Engineer: This site mixes exposed strand edges, which need hydrogen-bond partners, with nonpolar patches and scattered charges. How can one small protein satisfy all three? The target is the bacteriophage SP-beta YorD domain-containing protein from Paenibacillus, and the design is a 68-residue minibinder.

Target sequence: MKAVPKVNTEGLYIEDMLVDDAFSGVVPFYDSKSSVTLESKDEPGLPTTLEEQDLKIVGYIVGVPVPSGLYNPCFDLAAWEAREDDKSVDSTVFWKEGLSTEEINELTKPPGPSELEQIVAKLEEREMEVADLKSQNEALGGQIVRMELRVLTLENLK

Starting binder: QRVNAAVRIDRDGNFDVDGYVYDERAGRWEPRASFVVNVPADYSPEERRRLARRLLRAARRLARRAAQ

Folding the sequences together gives this model.
Amino acid sequence: MKAVPKVNTEGLYIEDMLVDDAFSGVVPFYDSKSSVTLESKDEPGLPTTLEEQDLKIVGYIVGVPVPSGLYNPCFDLAAWEAREDDKSVDSTVFWKEGLSTEEINELTKPPGPSELEQIVAKLEEREMEVADLKSQNEALGGQIVRMELRVLTLENLK
Amino acid sequence: QRVNAAVRIDRDGNFDVDGYVYDERAGRWEPRASFVVNVPADYSPEERRRLARRLLRAARRLARRAAQ
């Protein structure tokens, strides 16, 4: 049992599928309409007969390994279908990069100073907190002065 | 008779199974078996691998029968 790529109808890699070791070539993948539910781990029956299936192609199972170095592997389905039946051709050449140069540059760009950005954001937050506390202290101070002035006023009315 | 089989274990742990027979005249693989097996949530990863192997064998058998 081995894992092979599954691609969408455009050739973009989706996920791996499990196949037997003899699996080869590129085969269409279809939606399934019928299902079986196993009631226990020791269930004896697997499906023995199948009903007519929906023939809508939703992707392909590719028995060609993905070469290293691709960020978003894309299998060239059109080139595969147009290929000559030439045994000398390495089938891995049909895998190509699915991301643009700009997308790759963005992914491989050195991370910005994210730790510094976090520190700066935290400092800004603290600066706002200090400003808020300072405003509260000024308001409280103003209340105290007004209370002191009222007390002095009351003391003088005699 | 040339056959292929494939199994996908989805996010819910259920099995999407396909079986194929190669059509020599058309030069392509033709689907002959396609089904989903819903599996209790308490299957361990090892039990799922064993079931995957059983399903691959079953898909090959079903595809051969459907081609005859």

Analyst: The structures are computed, so every effect on binding is a prediction and not a measurement. At the start, the binder's first and third strands pair with target backbone, while its second strand and helix add side-chain contacts.

Engineer: What happens with A5I+V7W, in the first strand?

Analyst: Predicted affinity is much lower. Binder Ala5 only grazes target Val19, Asp20 and Phe23, while binder Val7 pairs its backbone with target Leu18. The variant has no reliable placement. Added bulk may disrupt the pairing, but this step cannot separate the two replacements.

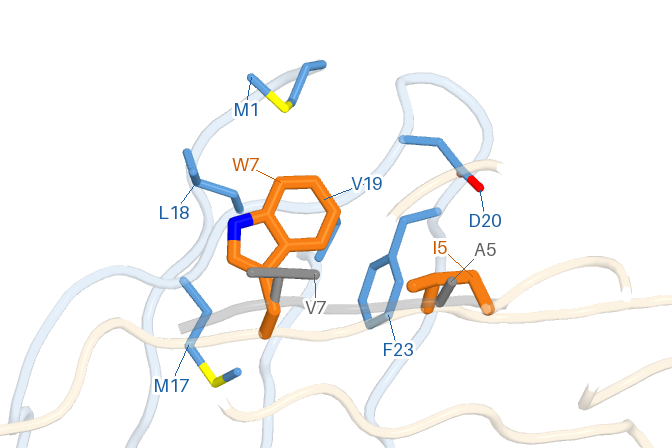
A5I+V7W laid onto the earlier pose, with old side chains gray, new ones orange, and target residues including Leu18, Val19 and Phe23 blue. Throughout, dashed lines are the polar contacts of just the one model drawn; only those that persist from model to model count as bonds in the text.

Engineer: And F35I+N38S, in the third strand?

Analyst: This is expected to be a weaker binder. Binder Phe35 rests against target Pro47 and Leu50. Binder Asn38 pairs with the backbone of target Val36 and Leu38 and hydrogen-bonds to Thr37. Smaller side chains may fall short of their partners, though the new arrangement is uncertain.

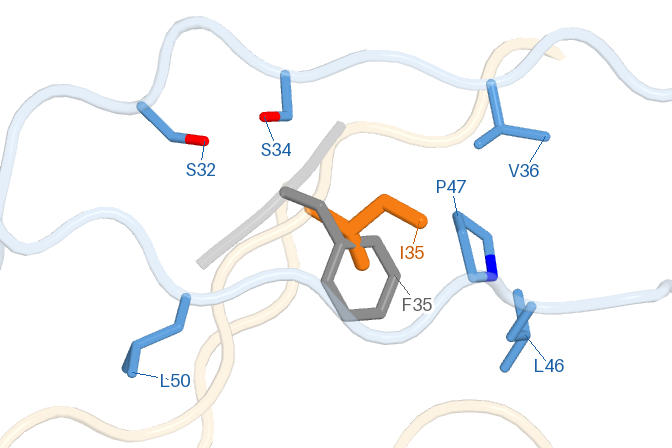
F35I near target Pro47 and Leu50.

Engineer: What about N4A+R49M, in the first strand and the helix?

Analyst: The pair is predicted to be very harmful. Binder Asn4 lies against target Phe23 and hydrogen-bonds to the backbone of Ser24, whereas binder Arg49 hardly reaches target Met1. Alanine cannot make that side-chain bond, a plausible cost, but two residues change and no dependable pose emerges.

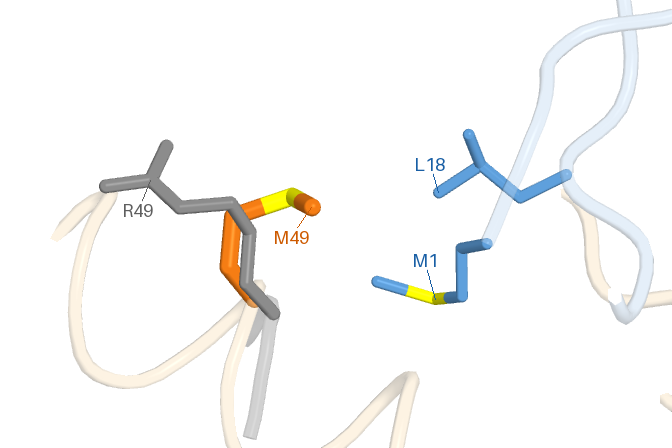
R49M near target Met1 and Leu18.

Engineer: How does N4V do alone?

Analyst: The modelled interaction gets weaker, and the binder's position is unresolved. Valine offers nonpolar surface to target Phe23 but has no amide for the Ser24 backbone.

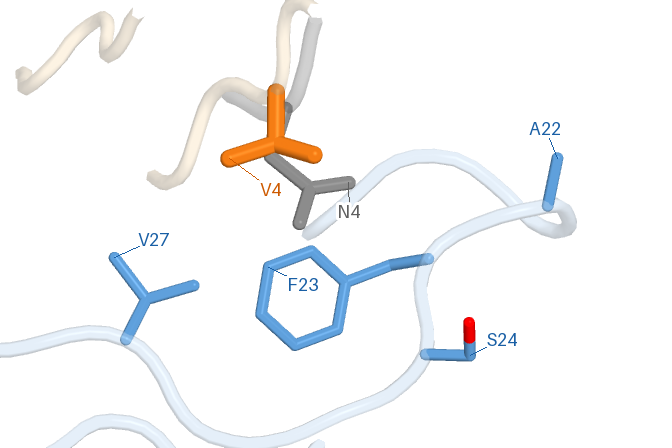
N4V near target Phe23 and Ser24.

Engineer: And the larger N4I?

Analyst: Predicted affinity is lower, again without a trustworthy pose. All three nonpolar replacements of binder Asn4 remove its hydrogen-bonding group, which suggests that this bond matters more than extra packing.

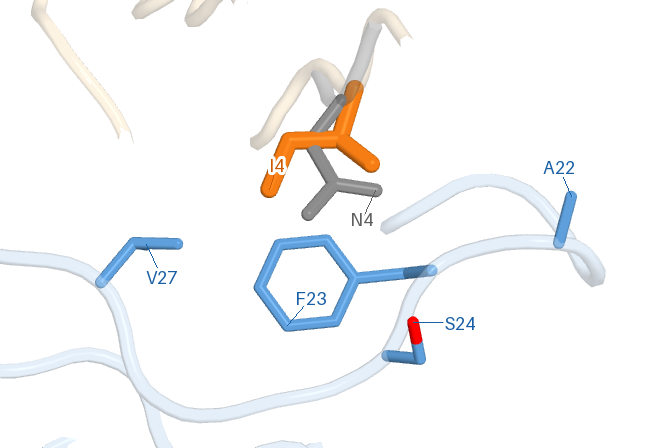
N4I laid onto the earlier pose, near target Phe23, Ser24 and Val27.

Engineer: What does V37Q do in the third strand?

Analyst: Predicted affinity is about the same. Binder Val37 sits against target Leu38, while glutamine only brushes target Val36, Leu38 and Gly45. Neighboring contacts also disappear, including the backbone bond from binder Asn38 to target Leu38. The contacts don't explain this tolerance. The starting design remains the current lead.

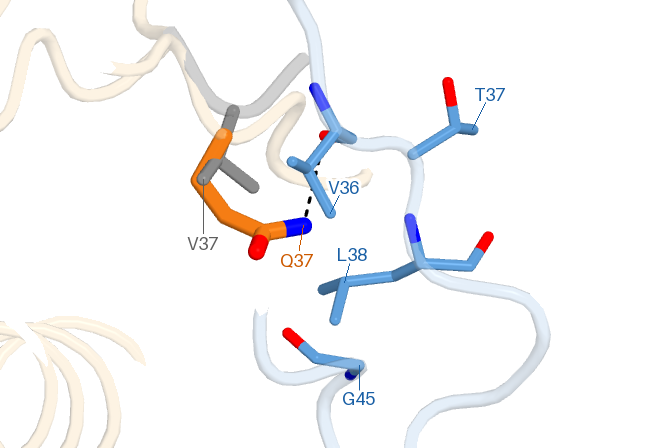
V37Q near target Val36, Leu38 and Gly45.

Engineer: What about A33F+Y43F, in the third strand and the following loop?

Analyst: Together they are predicted to be harmful. Binder Ala33 skims target Leu50, and binder Tyr43 leans on target Lys41 while hydrogen-bonding to the Ser40 backbone. Losing the hydroxyl or crowding position 33 could be responsible, but there is no reliable pose to inspect.

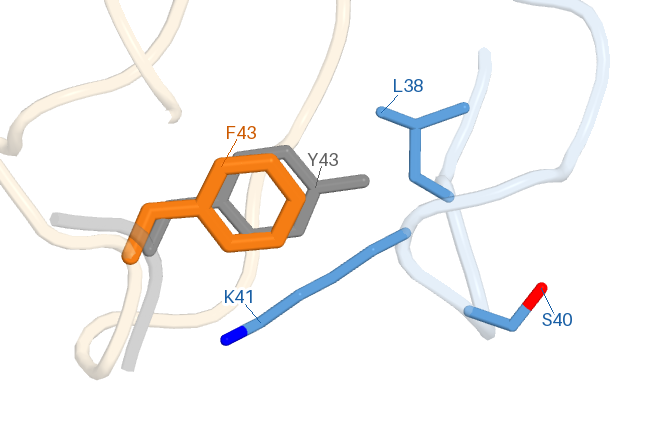
Y43F near target Ser40 and Lys41.

Engineer: And A5L, in the first strand?

Analyst: A weaker binder is expected, with no settled placement. The light contact of binder Ala5 with target Asp20 and Phe23 apparently does not mean there is room for leucine.

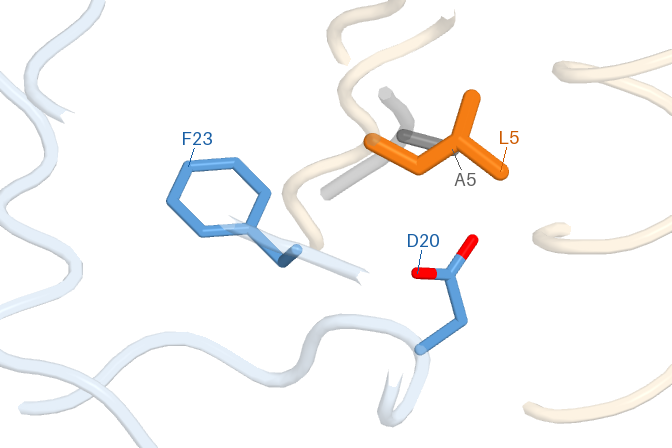
A5L laid onto the earlier pose, near target Asp20 and Phe23.

Engineer: How does Y20W fare in the second strand?

Analyst: The modelled interaction gets stronger, and this becomes the current lead. Like tyrosine, binder Trp20 contacts target Val27, Pro28 and Ile61 and hydrogen-bonds to the Pro28 backbone. Its larger ring probably covers that nonpolar patch better while still offering a donor. The gain comes despite a lost backbone bond from binder Ser34 to target Gln53.

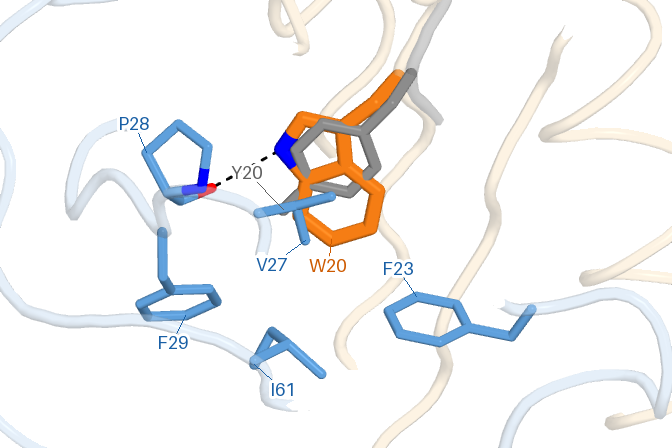
Y20W near target Val27, Pro28 and Ile61.

Engineer: What about A33Q, in the third strand?

Analyst: It is predicted to be harmless but no help, and is not kept. Glutamine makes fuller contact with target Leu50 than alanine does, though a polar side chain may gain little from touching leucine.

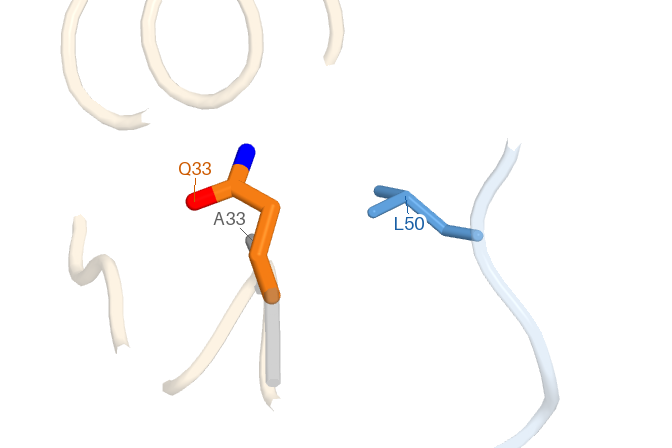
A33Q near target Leu50.

Engineer: And D18Y, in the second strand?

Analyst: Predicted affinity is higher, so it joins Y20W in the current lead. Beforehand, binder Asp18 touches target Phe29 and forms a salt bridge with Lys33. Tyrosine gives up that bridge, keeps Phe29 and adds target Met17. An aromatic ring between these nonpolar groups seems worth more than the charge pair.

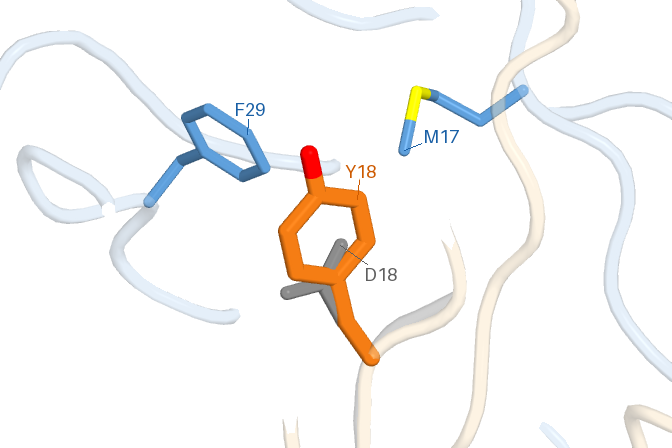
D18Y near target Met17 and Phe29, with the old binder laid onto the new pose.

Engineer: What does R28M do in the third strand?

Analyst: The modelled interaction is essentially unchanged. Neither side chain holds a steady contact with the target, which probably explains the indifference. Binder Arg28 stays.

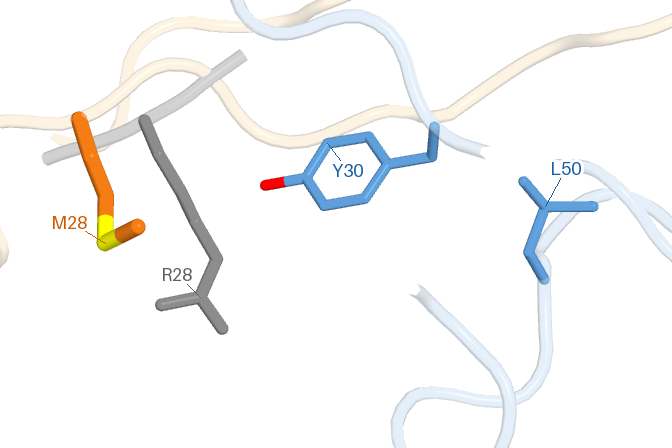
R28M with target Tyr30 and Leu50.

Engineer: And R49Y, on the helix?

Analyst: Predicted affinity holds about level. Arginine and tyrosine both lie against target Met1, so the ring appears to add nothing over arginine's hydrocarbon stem. The current lead is unchanged.

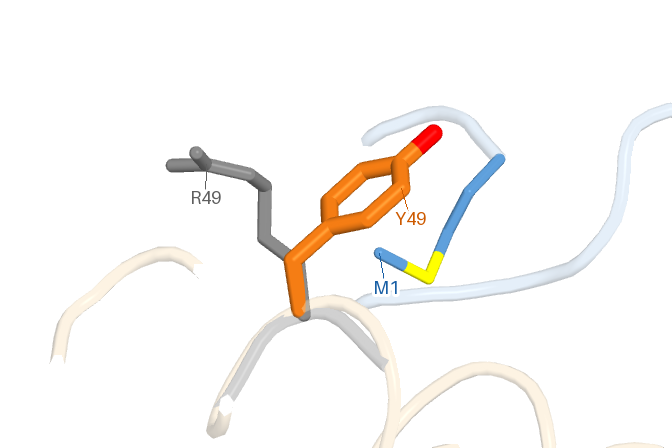
R49Y near target Met1, with the old binder laid onto the new pose.

Engineer: How about W29Y+F35L, both in the third strand?

Analyst: This is expected to be a much weaker binder. Binder Tyr29 retains tryptophan's contact with target Val27. Binder Phe35 has no steady partner in the current lead, yet leucine reaches target Ser34, Ser35, Val36, Pro47 and Leu50, and its backbone bonds to Ser32. These contacts don't explain the loss, and they show that touching more residues need not help.

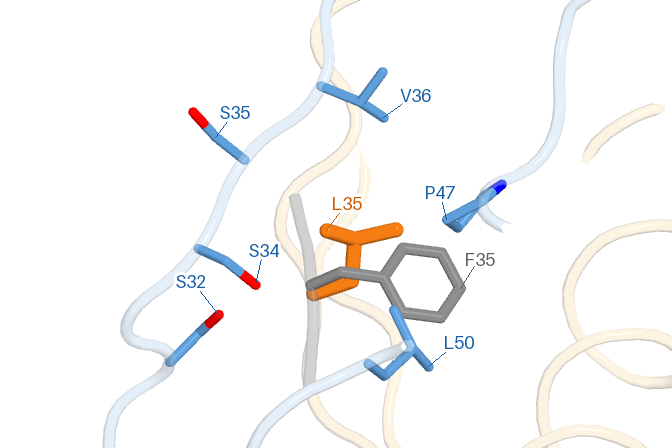
F35L near target Val36, Pro47 and Leu50, with the old binder laid onto the new pose.

Engineer: What happens with A52Q, on the helix?

Analyst: Predicted affinity is lower. Binder Ala52 sits against target Met1, and glutamine keeps that contact while reaching Leu18. The likely cost is placing a polar amide between nonpolar side chains.

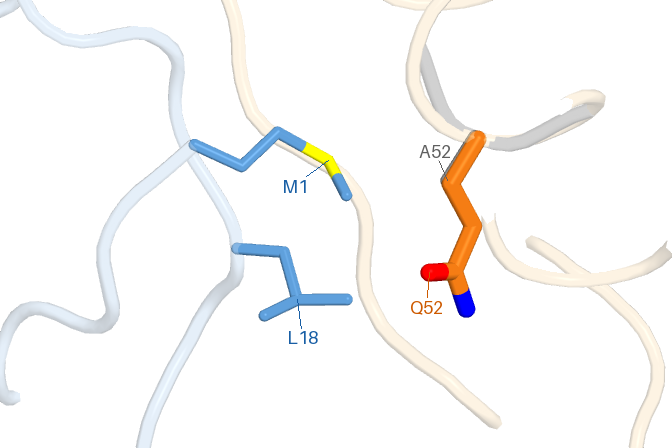
A52Q near target Met1 and Leu18, with the old binder laid onto the new pose.

Engineer: And R49L+L56Y, also on the helix?

Analyst: The modelled interaction gets much weaker, leaving no credible pose. Binder Arg49 touches target Met1, while binder Leu56 fits against target Met1, Val19 and Asp20. Since position 49 tolerates tyrosine, crowding at 56 is a reasonable suspicion, but this step does not isolate it.

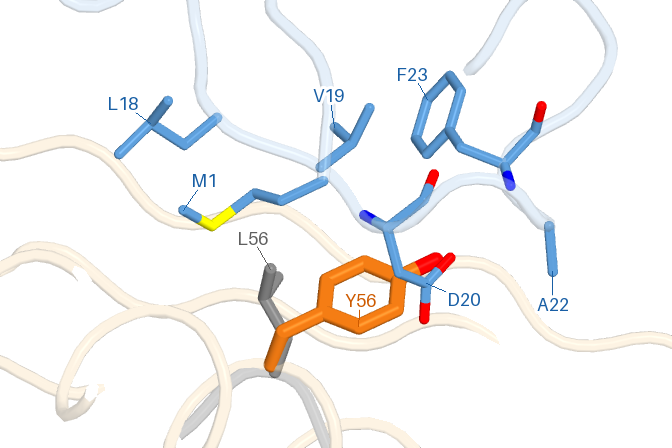
L56Y laid onto the earlier pose, near target Met1, Val19 and Asp20.

Engineer: What about E30R+R53L, in the third strand and the helix?

Analyst: The pair is predicted to be helpful, and both enter the current lead. Binder position 30 has no steady target contact before or after, and binder Leu53 touches target Met1 as arginine does. The pose shifts, bringing binder Phe35 against target Val36 and Pro44, and binder Val36 against target Thr37. Leucine may suit methionine better, but neither replacement can take the credit alone.

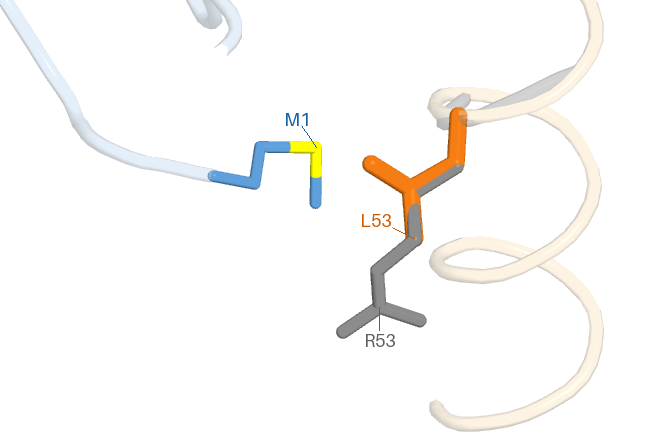
R53L near target Met1, with the old binder laid onto the new pose.

Engineer: How does A5L behave in this background?

Analyst: Predicted affinity is far lower. Like alanine, leucine only grazes target Leu18, Val19 and Phe23, and it also brushes Asp20. The pose moves: binder Ala6 gains target Met17, but binder Trp29 loses target Pro28 and binder Phe35 loses target Pro44. Bulk here seems to displace the binder without adding useful packing of its own.

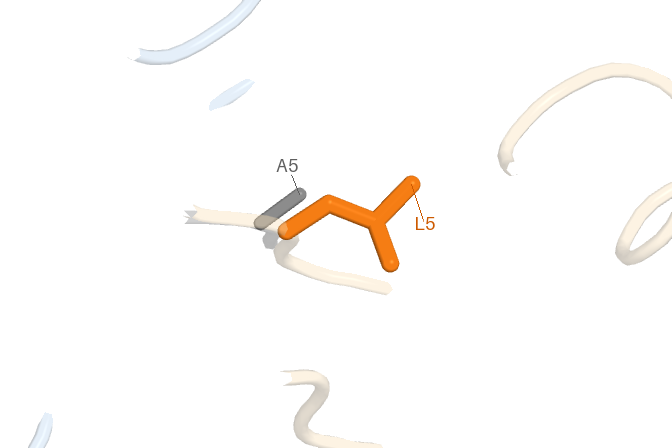
A5L with the old binder laid onto the new pose and no target residue close enough to draw.

Engineer: And L56P, on the helix?

Analyst: It is predicted to be very harmful. Proline keeps target Met1 and Asp20 but loses leucine's contact with Val19. The third strand's contacts also rearrange, with binder Phe35 trading target Leu38 and Pro44 for Pro47. Proline lacks a backbone NH and may distort the helix as well as filling the space poorly.

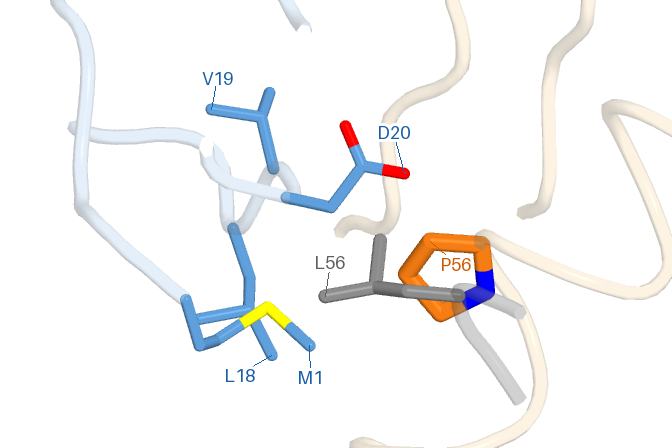
L56P near target Met1, Val19 and Asp20.

Engineer: Which design ranks best overall?

Analyst: The one carrying D18Y+Y20W+E30R+R53L. It is expected to be a much stronger binder than the start, and its interface is modelled with confidence.

Its sequence is: QRVNAAVRIDRDGNFDVYGWVYDERAGRWRPRASFVVNVPADYSPEERRRLALRLLRAARRLARRAAQ

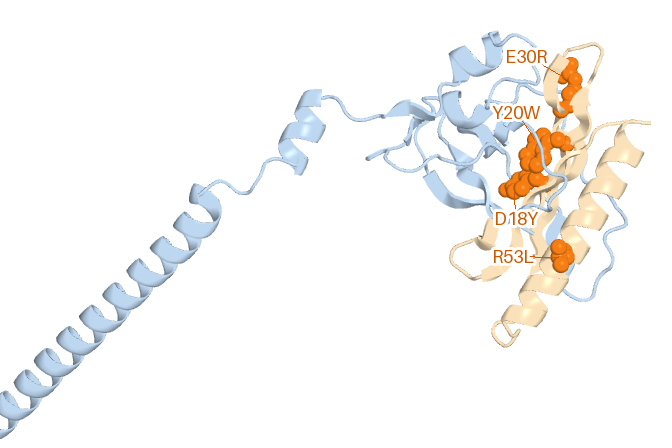
The whole final complex, with the target pale blue, the binder pale orange, and D18Y+Y20W+E30R+R53L as orange spheres.

Engineer: So what does this target want from a binder?

Analyst: The predictions favor backbone pairing flanked by well-fitted nonpolar side chains. Binder Val7 pairs with target Leu18, and binder Val36 and Asn38 pair along target Val36 to Ser40. Large aromatics suit the second strand: binder Tyr18 against target Met17 and Phe29, and binder Trp20 against target Val27 and Ile61, with a hydrogen bond to the Pro28 backbone.

On the helix, the favored design surrounds target Met1 with a small Ala52 and leucines at 53 and 56. Salt bridges link binder Arg8 to target Glu15, binder Arg60 to target Asp20, and binder Arg54 and Arg61 to target Glu43, though no step tests them.

The predictions also favor keeping the binder's Asn4 amide and small Ala5 and, on less direct evidence from paired replacements, Trp29, Phe35 and Tyr43. They argue against nonpolar residues at binder position 4, bulk at 5, glutamine at 52, and proline or possibly a large ring at 56.